The target is 30S ribosomal protein S3 from Gammaproteobacteria, part of the small ribosomal subunit. Its site is mostly helical, mixing tryptophans and aliphatic side chains with many charged ones, and the binder is an antibody Fv.

Target sequence: MSIAIIVVVSVSGVYFHWWLHVRIKRWVNRDLALSMAADNPAMRDYMLQKLAEAEQQKVAKKDLPGWLQAAADAYPAS

Starting Fv: VH: QVQLVQSGAEVKKPGASVKVSCKVSGYTITDLIIHWVRQAPGKGLEWMGGFNSKIGGPIYAQKFQGRVTMTEDTSTDTAYMELSSLRSEDTAVYYCATEEYYEYLPDIFDPWGRGTLVTVSS VL: QSALTQPPSASGSPGQSVTISCTGTSSDSRALDAVSWYQQHPGKAPKLMIYEGVLRASGVPDRFSGSKSGNTASLTVSGLQAEDEADYYCSSFDLGIAAFVFGTGTKVTVL

Predicted structure:
């Protein structure tokens, strides 16, 4: 993620920035999920599916890293 | 299931304004970001802007800034897009589409309204 | 002008596969990681098929698949059927302009 984009969006609390805040937050959570899949393409797809499941289950933001890690640990090895 | 019902087709003269409505059912409109996307005959999709009255006011595509107004009536779960100073090149089908305000899920438009044809002719 | 480029057309016979490319500007390949794909039949609204580059929307058959390689996102339709004849658009959010962009569109013809 570009430093210039992060600086512009970090001005939180201004009404206009909600738009970018939503997009950046989703990007950060996507990067978190994919960081647990290493270089395995099938596991990357699995982790994206798990991120979608976390949304459906309304997993709290503070619990998301542990929840995703548990999903990664349960990934069926080949 | 979110359902979107758009107002009927309109014929307008150049210089006039048009206001297209999009009634949402199956969800509370304040939990959605309502997007407006248009498509000129035989052309591709063009994003016009997005709005949610609870989270944040409208964000307009630069091309439409100054001519477009997006509003919501939360008591009727209805979104509106008004385009002023119409020109012949504004002839298009105007779609509303929803984006759920998710914490983790991506930037997607699902579902879409059926579209409202606006014809601008002299 | 769209920042996402697609071929104007693609075709295949029933049962074959077609692949549609979606190429962004060279400066931001991460926008292609989260591309969405929409199918549009004539006179109808677009329908979400693929999101996050690879995930199928509810009710979309598994013969529709998304992928990314380098600076190109792709939609592959395998087992091509007559109802797959439609226009296909990729889309993403462009952080640089803080706006959604759609691809130029690809007309898929089933021969």
């Amino acid at each position: 993620m570009s430093i210039a984009i992060i600086v512009v969006v970090s001005v939180s609390g201004v009404y206009f920035h909600w738009w970018l805040h939503v997009r950046i937050k989703r990007w950060v959570n996507r990067d978190l999920a994919l960081s647990m899949a290493a270089d395995n393409p099938a596991m990357r797809d699995y982790m994206l599916q798990k991120l979608a499941e976390a949304e459906q289950q309304k997993v709290a933001k503070k619990d998301l890293p542990g929840w995703l890690q548990a999903a990664a640990d349960a990934y069926p090895a080949s | 299931q979110v359902q979107l019902v758009q107002s009927g087709a309109e014929v307008k003269k150049p210089g006039a304004s048009v206001k297209v409505s999009c009634k949402v059912s199956g969800y509370t409109i304040t939990d959605l970001i309502i997007h407006w996307v248009r498509q000129a005959p035989g052309k591709g999709l063009e994003w016009m802007g997005g709005f949610n009255s609870k989270i944040g006011g409208p964000i307009y595509a630069q091309k439409f800034q100054g001519r477009v107004t997006m509003t919501e009536d939360t008591s009727t779960d209805t979104a509106y897009m008004e385009l002023s100073s119409l020109r012949s090149e504004d002839t298009a089908v105007y779609y509303c589409a929803t984006e759920e305000y998710y914490e983790y899920l991506p930037d997607i438009f699902d579902p879409w309204g059926r579209g409202t044809l606006v014809t601008v002719s002299s | 002008q769209s920042a996402l480029t697609q071929p104007p057309s693609a075709s295949g016979s029933p049962g074959q596969s077609v692949t549609i490319s979606c190429t962004g500007t060279s400066s931001d390949s991460r926008a292609l990681d989260a591309v969405s794909w929409y199918q549009q039949h004539p006179g109808k609204a677009p329908k979400l098929m693929i999101y996050e580059g690879v995930l199928r929307a509810s009710g979309v058959p598994d013969r529709f698949s998304g992928s990314k390689s380098g600076n190109t996102a792709s939609l592959t339709v395998s087992g091509l059927q007559a109802e797959d004849e439609a226009d296909y658009y990729c889309s993403s959010f462009d952080l640089g302009i803080a706006a959604f962009v759609f691809g130029t569109g690809t007309k898929v013809t089933v021969l």

All structures and outcomes here are computed rather than measured, so real binding may differ. Binder residues are marked HC (heavy chain) or LC (light chain), and unmarked residues belong to the target. Numbering is sequential along each chain and follows no antibody scheme.

The first step is HC E99->A/LC F93->V, and the predicted verdict is unfavorable. In the starting Fv, HC E99 in CDR-H3 forms salt bridges with R23 and R26, while LC F93 in CDR-L3 lies against W19, L20 and R23. The variant cannot be placed reliably, so the missing charge and ring are only plausible causes. The starting Fv remains the working design.

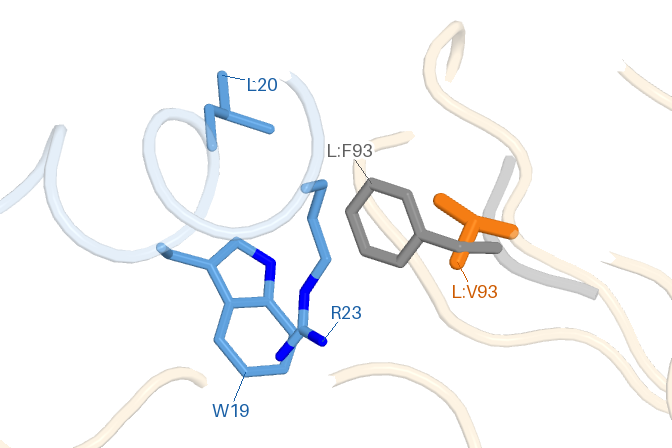
LC F93->V laid onto the earlier design's pose, with the old side chain gray, the new one orange and target W19, L20 and R23 blue. Only one of the repeated predictions is pictured each time, with dashes for its possible hydrogen bonds; the text counts only contacts that most of the models share.

On this prediction, HC Y102->W/HC P106->S in CDR-H3 would leave binding about the same. The tyrosine has a backbone hydrogen bond to R26 and rests on E55, whereas tryptophan only grazes E55 and K58. Serine, like proline, hardly reaches R26. HC Y104 gains contact with V59, perhaps offsetting losses such as the HC E103 salt bridge to K25. Neither substitution is kept.

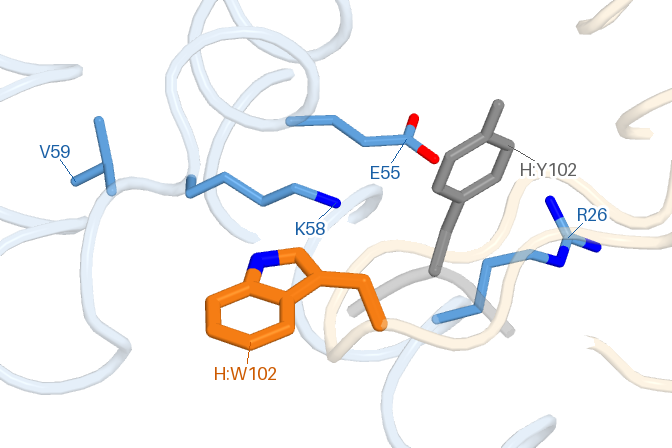
HC Y102->W with target R26, E55, K58 and V59.

Engineered into the working design, HC E99->D/LC F93->I is expected to loosen binding sharply. No reliable pose emerges. Aspartate keeps the charge but may be too short for R23 and R26, and isoleucine stays hydrophobic but offers W19 no flat ring. The pair is dropped.

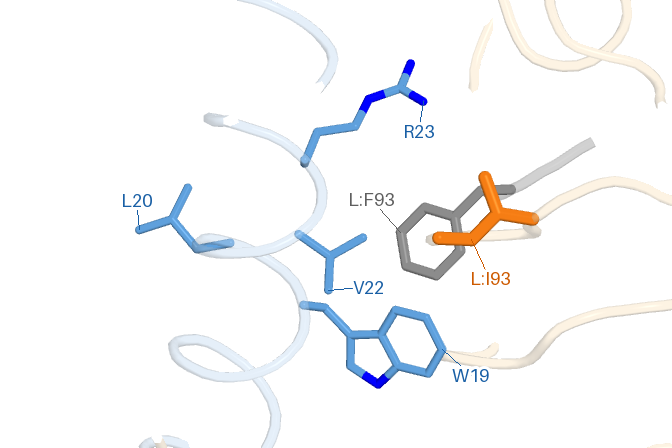
LC F93->I with target W19, L20, V22 and R23.

Next is HC L105->T/LC D33->E. Predicted verdict: gain. In CDR-H3, threonine retains the backbone hydrogen bond to R26 and contact with E55, giving up A52. In CDR-L1, glutamate keeps the backbone bond to R30 and adds a salt bridge to it, plausibly through its longer reach. HC E100 and HC E103 also pair with K58 and K61 respectively, so better charge matching may explain the result. Both substitutions are carried forward.

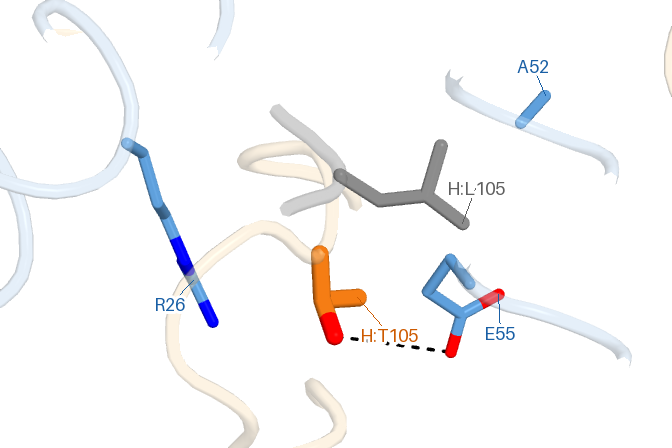
HC L105->T with target R26, A52 and E55.

In the modelled complex, HC I33->E/HC Y102->L is an affinity-reducing change. The CDR-H1 isoleucine covers W18, and glutamate trades that for a salt bridge to R23. Leucine keeps the backbone bond to R26 and touches E55, but cannot replace the tyrosine's hydrogen bond to the V59 backbone. The extra ion pair apparently does not repay these losses, and the working design stands.

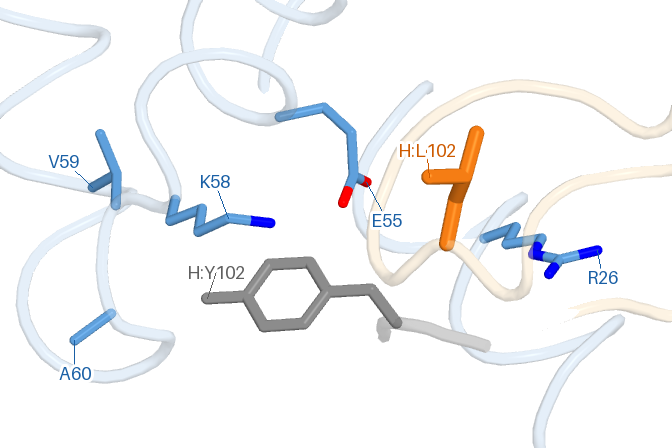
HC Y102->L with target R26, E55, K58, V59 and A60.

Looking at HC Y104->F/LC L55->F, the computed verdict is strongly unfavorable. HC Y104 in CDR-H3 nestles among N29, L51, A54, E55 and L64 and hydrogen bonds to the backbone of A54 and V59. Phenylalanine keeps most of the packing but loses those bonds. The hydroxyl is a natural suspect, although the CDR-L2 substitution also shifts contact from L48 and Q49 to D45 and L48. Both are discarded.

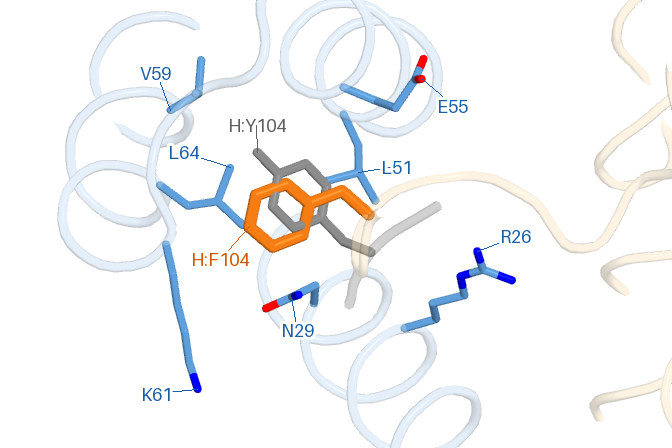
HC Y104->F with target N29, L51, E55, V59 and L64.

HC E99->Q/HC P106->G would, as predicted here, make binding weaker. Glutamine has glutamate's size without its charge, and the salt bridges to R23 and R26 give way to glancing contact with W19 and R26. Glycine stays as marginal to R26 as proline, though it may make the loop floppier. The pair is not adopted.

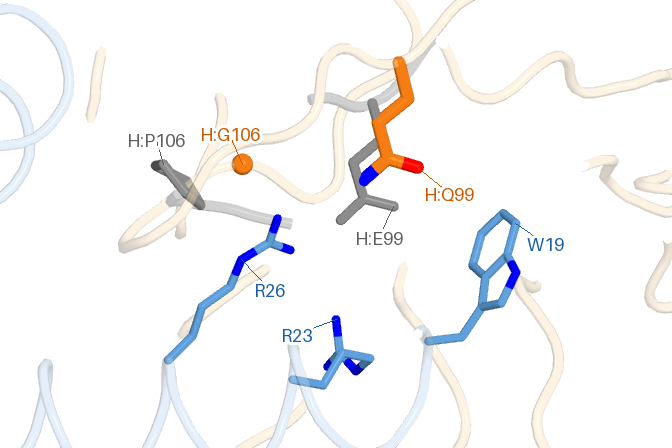
HC E99->Q/HC P106->G with target W19, R23 and R26.

Built into the working design, HC H35->W/LC L95->M loosens predicted binding. Methionine in CDR-L3 reaches L20, R23 and W27, where leucine only skims L20 and I24. Tryptophan in CDR-H1 still meets W19, but framework residue HC W47 loses its hold there, which suggests crowding by the larger ring. Neither change stays.

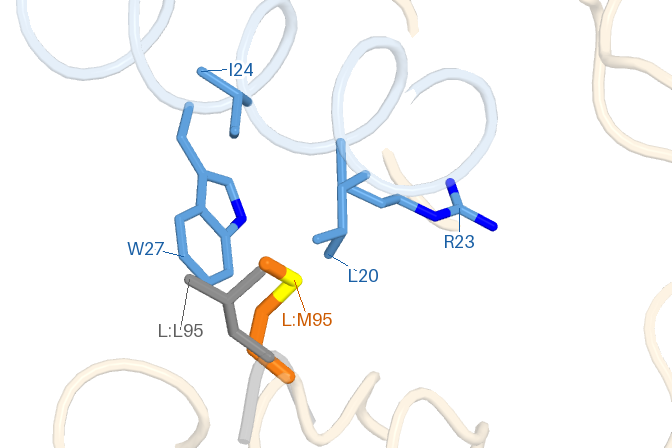
LC L95->M with target L20, R23, I24 and W27.

For HC P106->Y/LC L95->F, the computed verdict is a gain. Both original residues make little contact. Tyrosine now lies against A52 and E55, hydrogen bonding to E55 and the backbone of L51 and A52, while phenylalanine spreads over L20, R23, I24 and W27. Covering this underused surface seems to outweigh losses that include the HC E99 salt bridge to R26. Both join the working design.

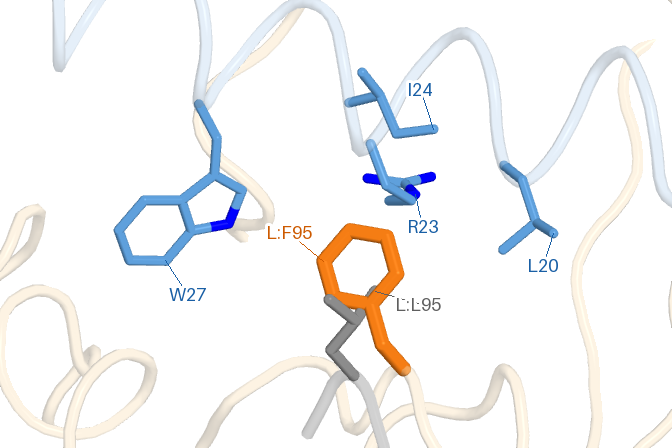
LC L95->F with target L20, R23, I24 and W27.

The LC F93->Q/LC F95->Y variant is modelled as strongly affinity-reducing. The phenylalanines together cover W19, L20, R23, I24 and W27. Both replacements are more polar, which may suit this greasy stretch poorly, but there is no trustworthy pose to check that against. The phenylalanines stay.

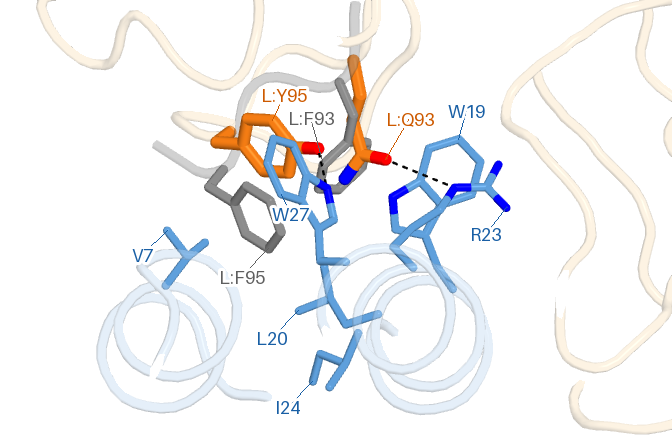
LC F93->Q/LC F95->Y with target W19, L20, R23, I24 and W27.

With HC Y102->K/LC A34->S, the binding prediction is unfavorable. Lysine contacts E55, where tyrosine rests on K58. Serine in CDR-L1 retains alanine's contact with W27 and R30 but loses its backbone hydrogen bond to R26. CDR-H3 both gains and loses interactions elsewhere, so the contacts give no clear explanation. The working design is unchanged.

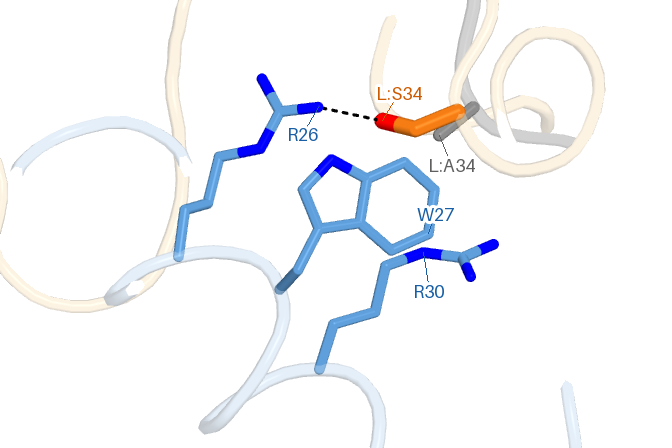
LC A34->S with target R26, W27 and R30.

On this prediction, HC I55->V/LC V54->S would make binding stronger. Valine in CDR-H2 touches W18 as isoleucine does. In CDR-L2, a valine that only brushes D45 and L48 becomes a serine hydrogen bonded to R44 and D45, probably a better match for that charged spot. HC E99 also regains its salt bridge to R26. Both substitutions are kept.

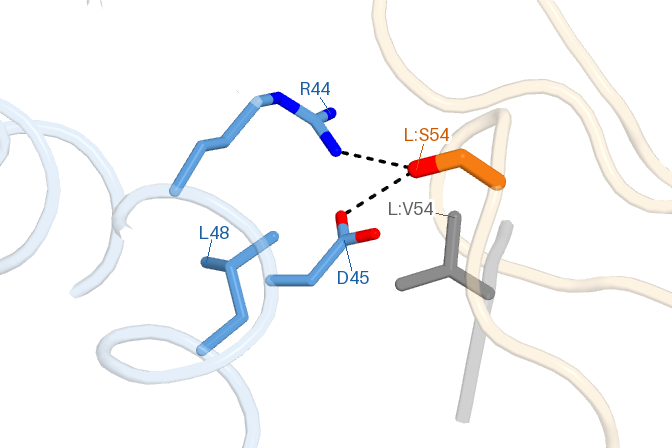
LC V54->S with target R44, D45 and L48.

Introduced into the working design, HC H35->D/HC E99->Q is expected to loosen binding greatly. Aspartate largely loses histidine's contact with W19, and glutamine offers R23 and R26 hydrogen bonds in place of salt bridges. An acid at HC position 35 apparently cannot stand in for the one removed, and the pair is rejected.

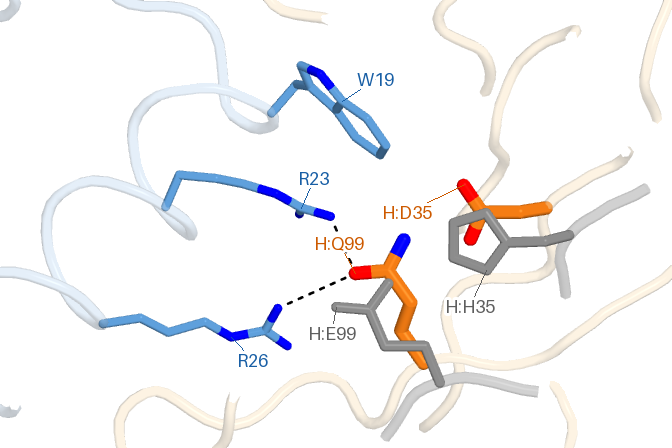
HC H35->D/HC E99->Q with target W19, R23 and R26.

The next step is HC H35->W/LC F100->Y. Predicted verdict: a large loss. Tryptophan still touches W19, but the CDR-L3 tyrosine makes no consistent contact, where phenylalanine sits against W19 and R23. The pose moves, separating HC I33 from W18 and HC W47 from W19. The space around W19 may be too tight for the added bulk. Neither is retained.

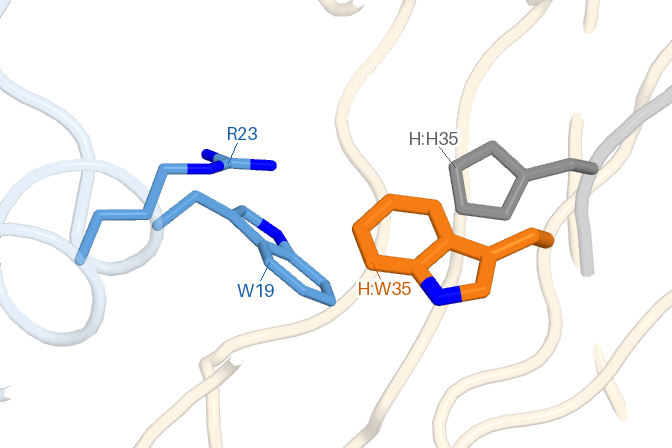
HC H35->W with target W19 and R23.

In the computed complex, HC E103->W/LC F100->P reduces affinity severely. Tryptophan in CDR-H3 reproduces glutamate's contact with K25 and backbone bond to N29, whereas proline leaves R23 and scarcely meets W19. That points to the missing phenylalanine, though this step does not isolate it. The variant is set aside.

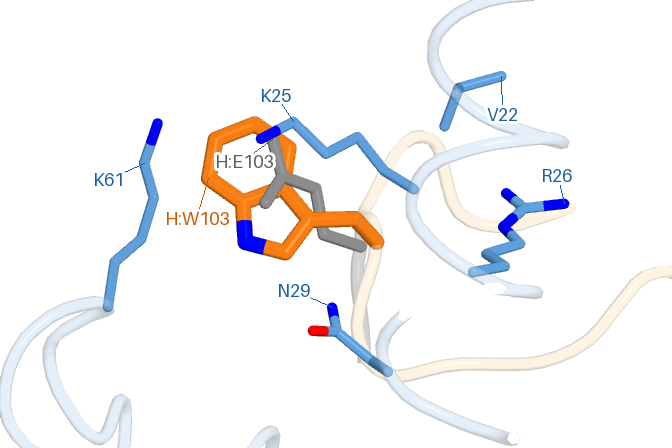
HC E103->W with target V22, K25, R26, N29 and K61.

The best design overall carries HC I55->V/HC L105->T/HC P106->Y and LC D33->E/LC V54->S/LC L95->F. It is predicted to be far better than the start, with a confidently modelled interface.

Final Fv: VH: QVQLVQSGAEVKKPGASVKVSCKVSGYTITDLIIHWVRQAPGKGLEWMGGFNSKVGGPIYAQKFQGRVTMTEDTSTDTAYMELSSLRSEDTAVYYCATEEYYEYTYDIFDPWGRGTLVTVSS VL: QSALTQPPSASGSPGQSVTISCTGTSSDSRALEAVSWYQQHPGKAPKLMIYEGSLRASGVPDRFSGSKSGNTASLTVSGLQAEDEADYYCSSFDFGIAAFVFGTGTKVTVL

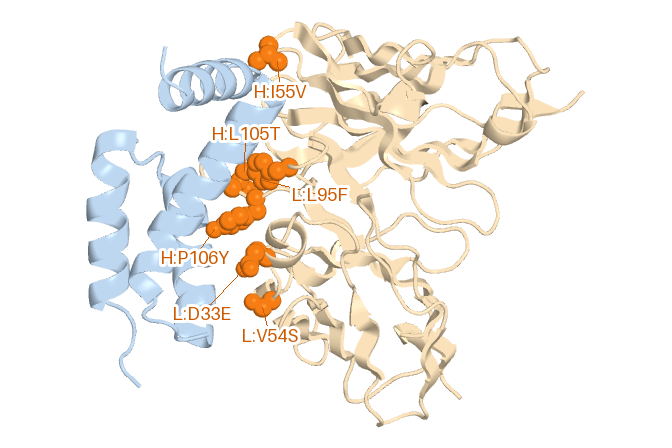
The final complex, with the target pale blue, the binder pale orange and side chains that differ from the start as orange spheres.

Since every step pairs substitutions, the preferences of single positions are inferred. The predictions favor a snug, largely hydrophobic cradle for W18, W19 and L20, built from HC I33, HC H35, HC W47, LC F93 and LC F100. They favor acids facing the arginines: HC E99 and HC D107 for R23 and R26, and LC E52 for R30. Tyrosines at HC positions 104 and 106 combine packing with hydrogen bonds to the target backbone. Around this core, phenylalanine suits LC position 95 beside R23 and I24, and a small hydroxyl side chain suits LC position 54 beside R44 and D45.

The predictions argue against neutralizing or shortening HC E99, removing the HC Y104 hydroxyl, replacing LC F93 or LC F100, and putting extra bulk or a negative charge at HC H35 next to W19.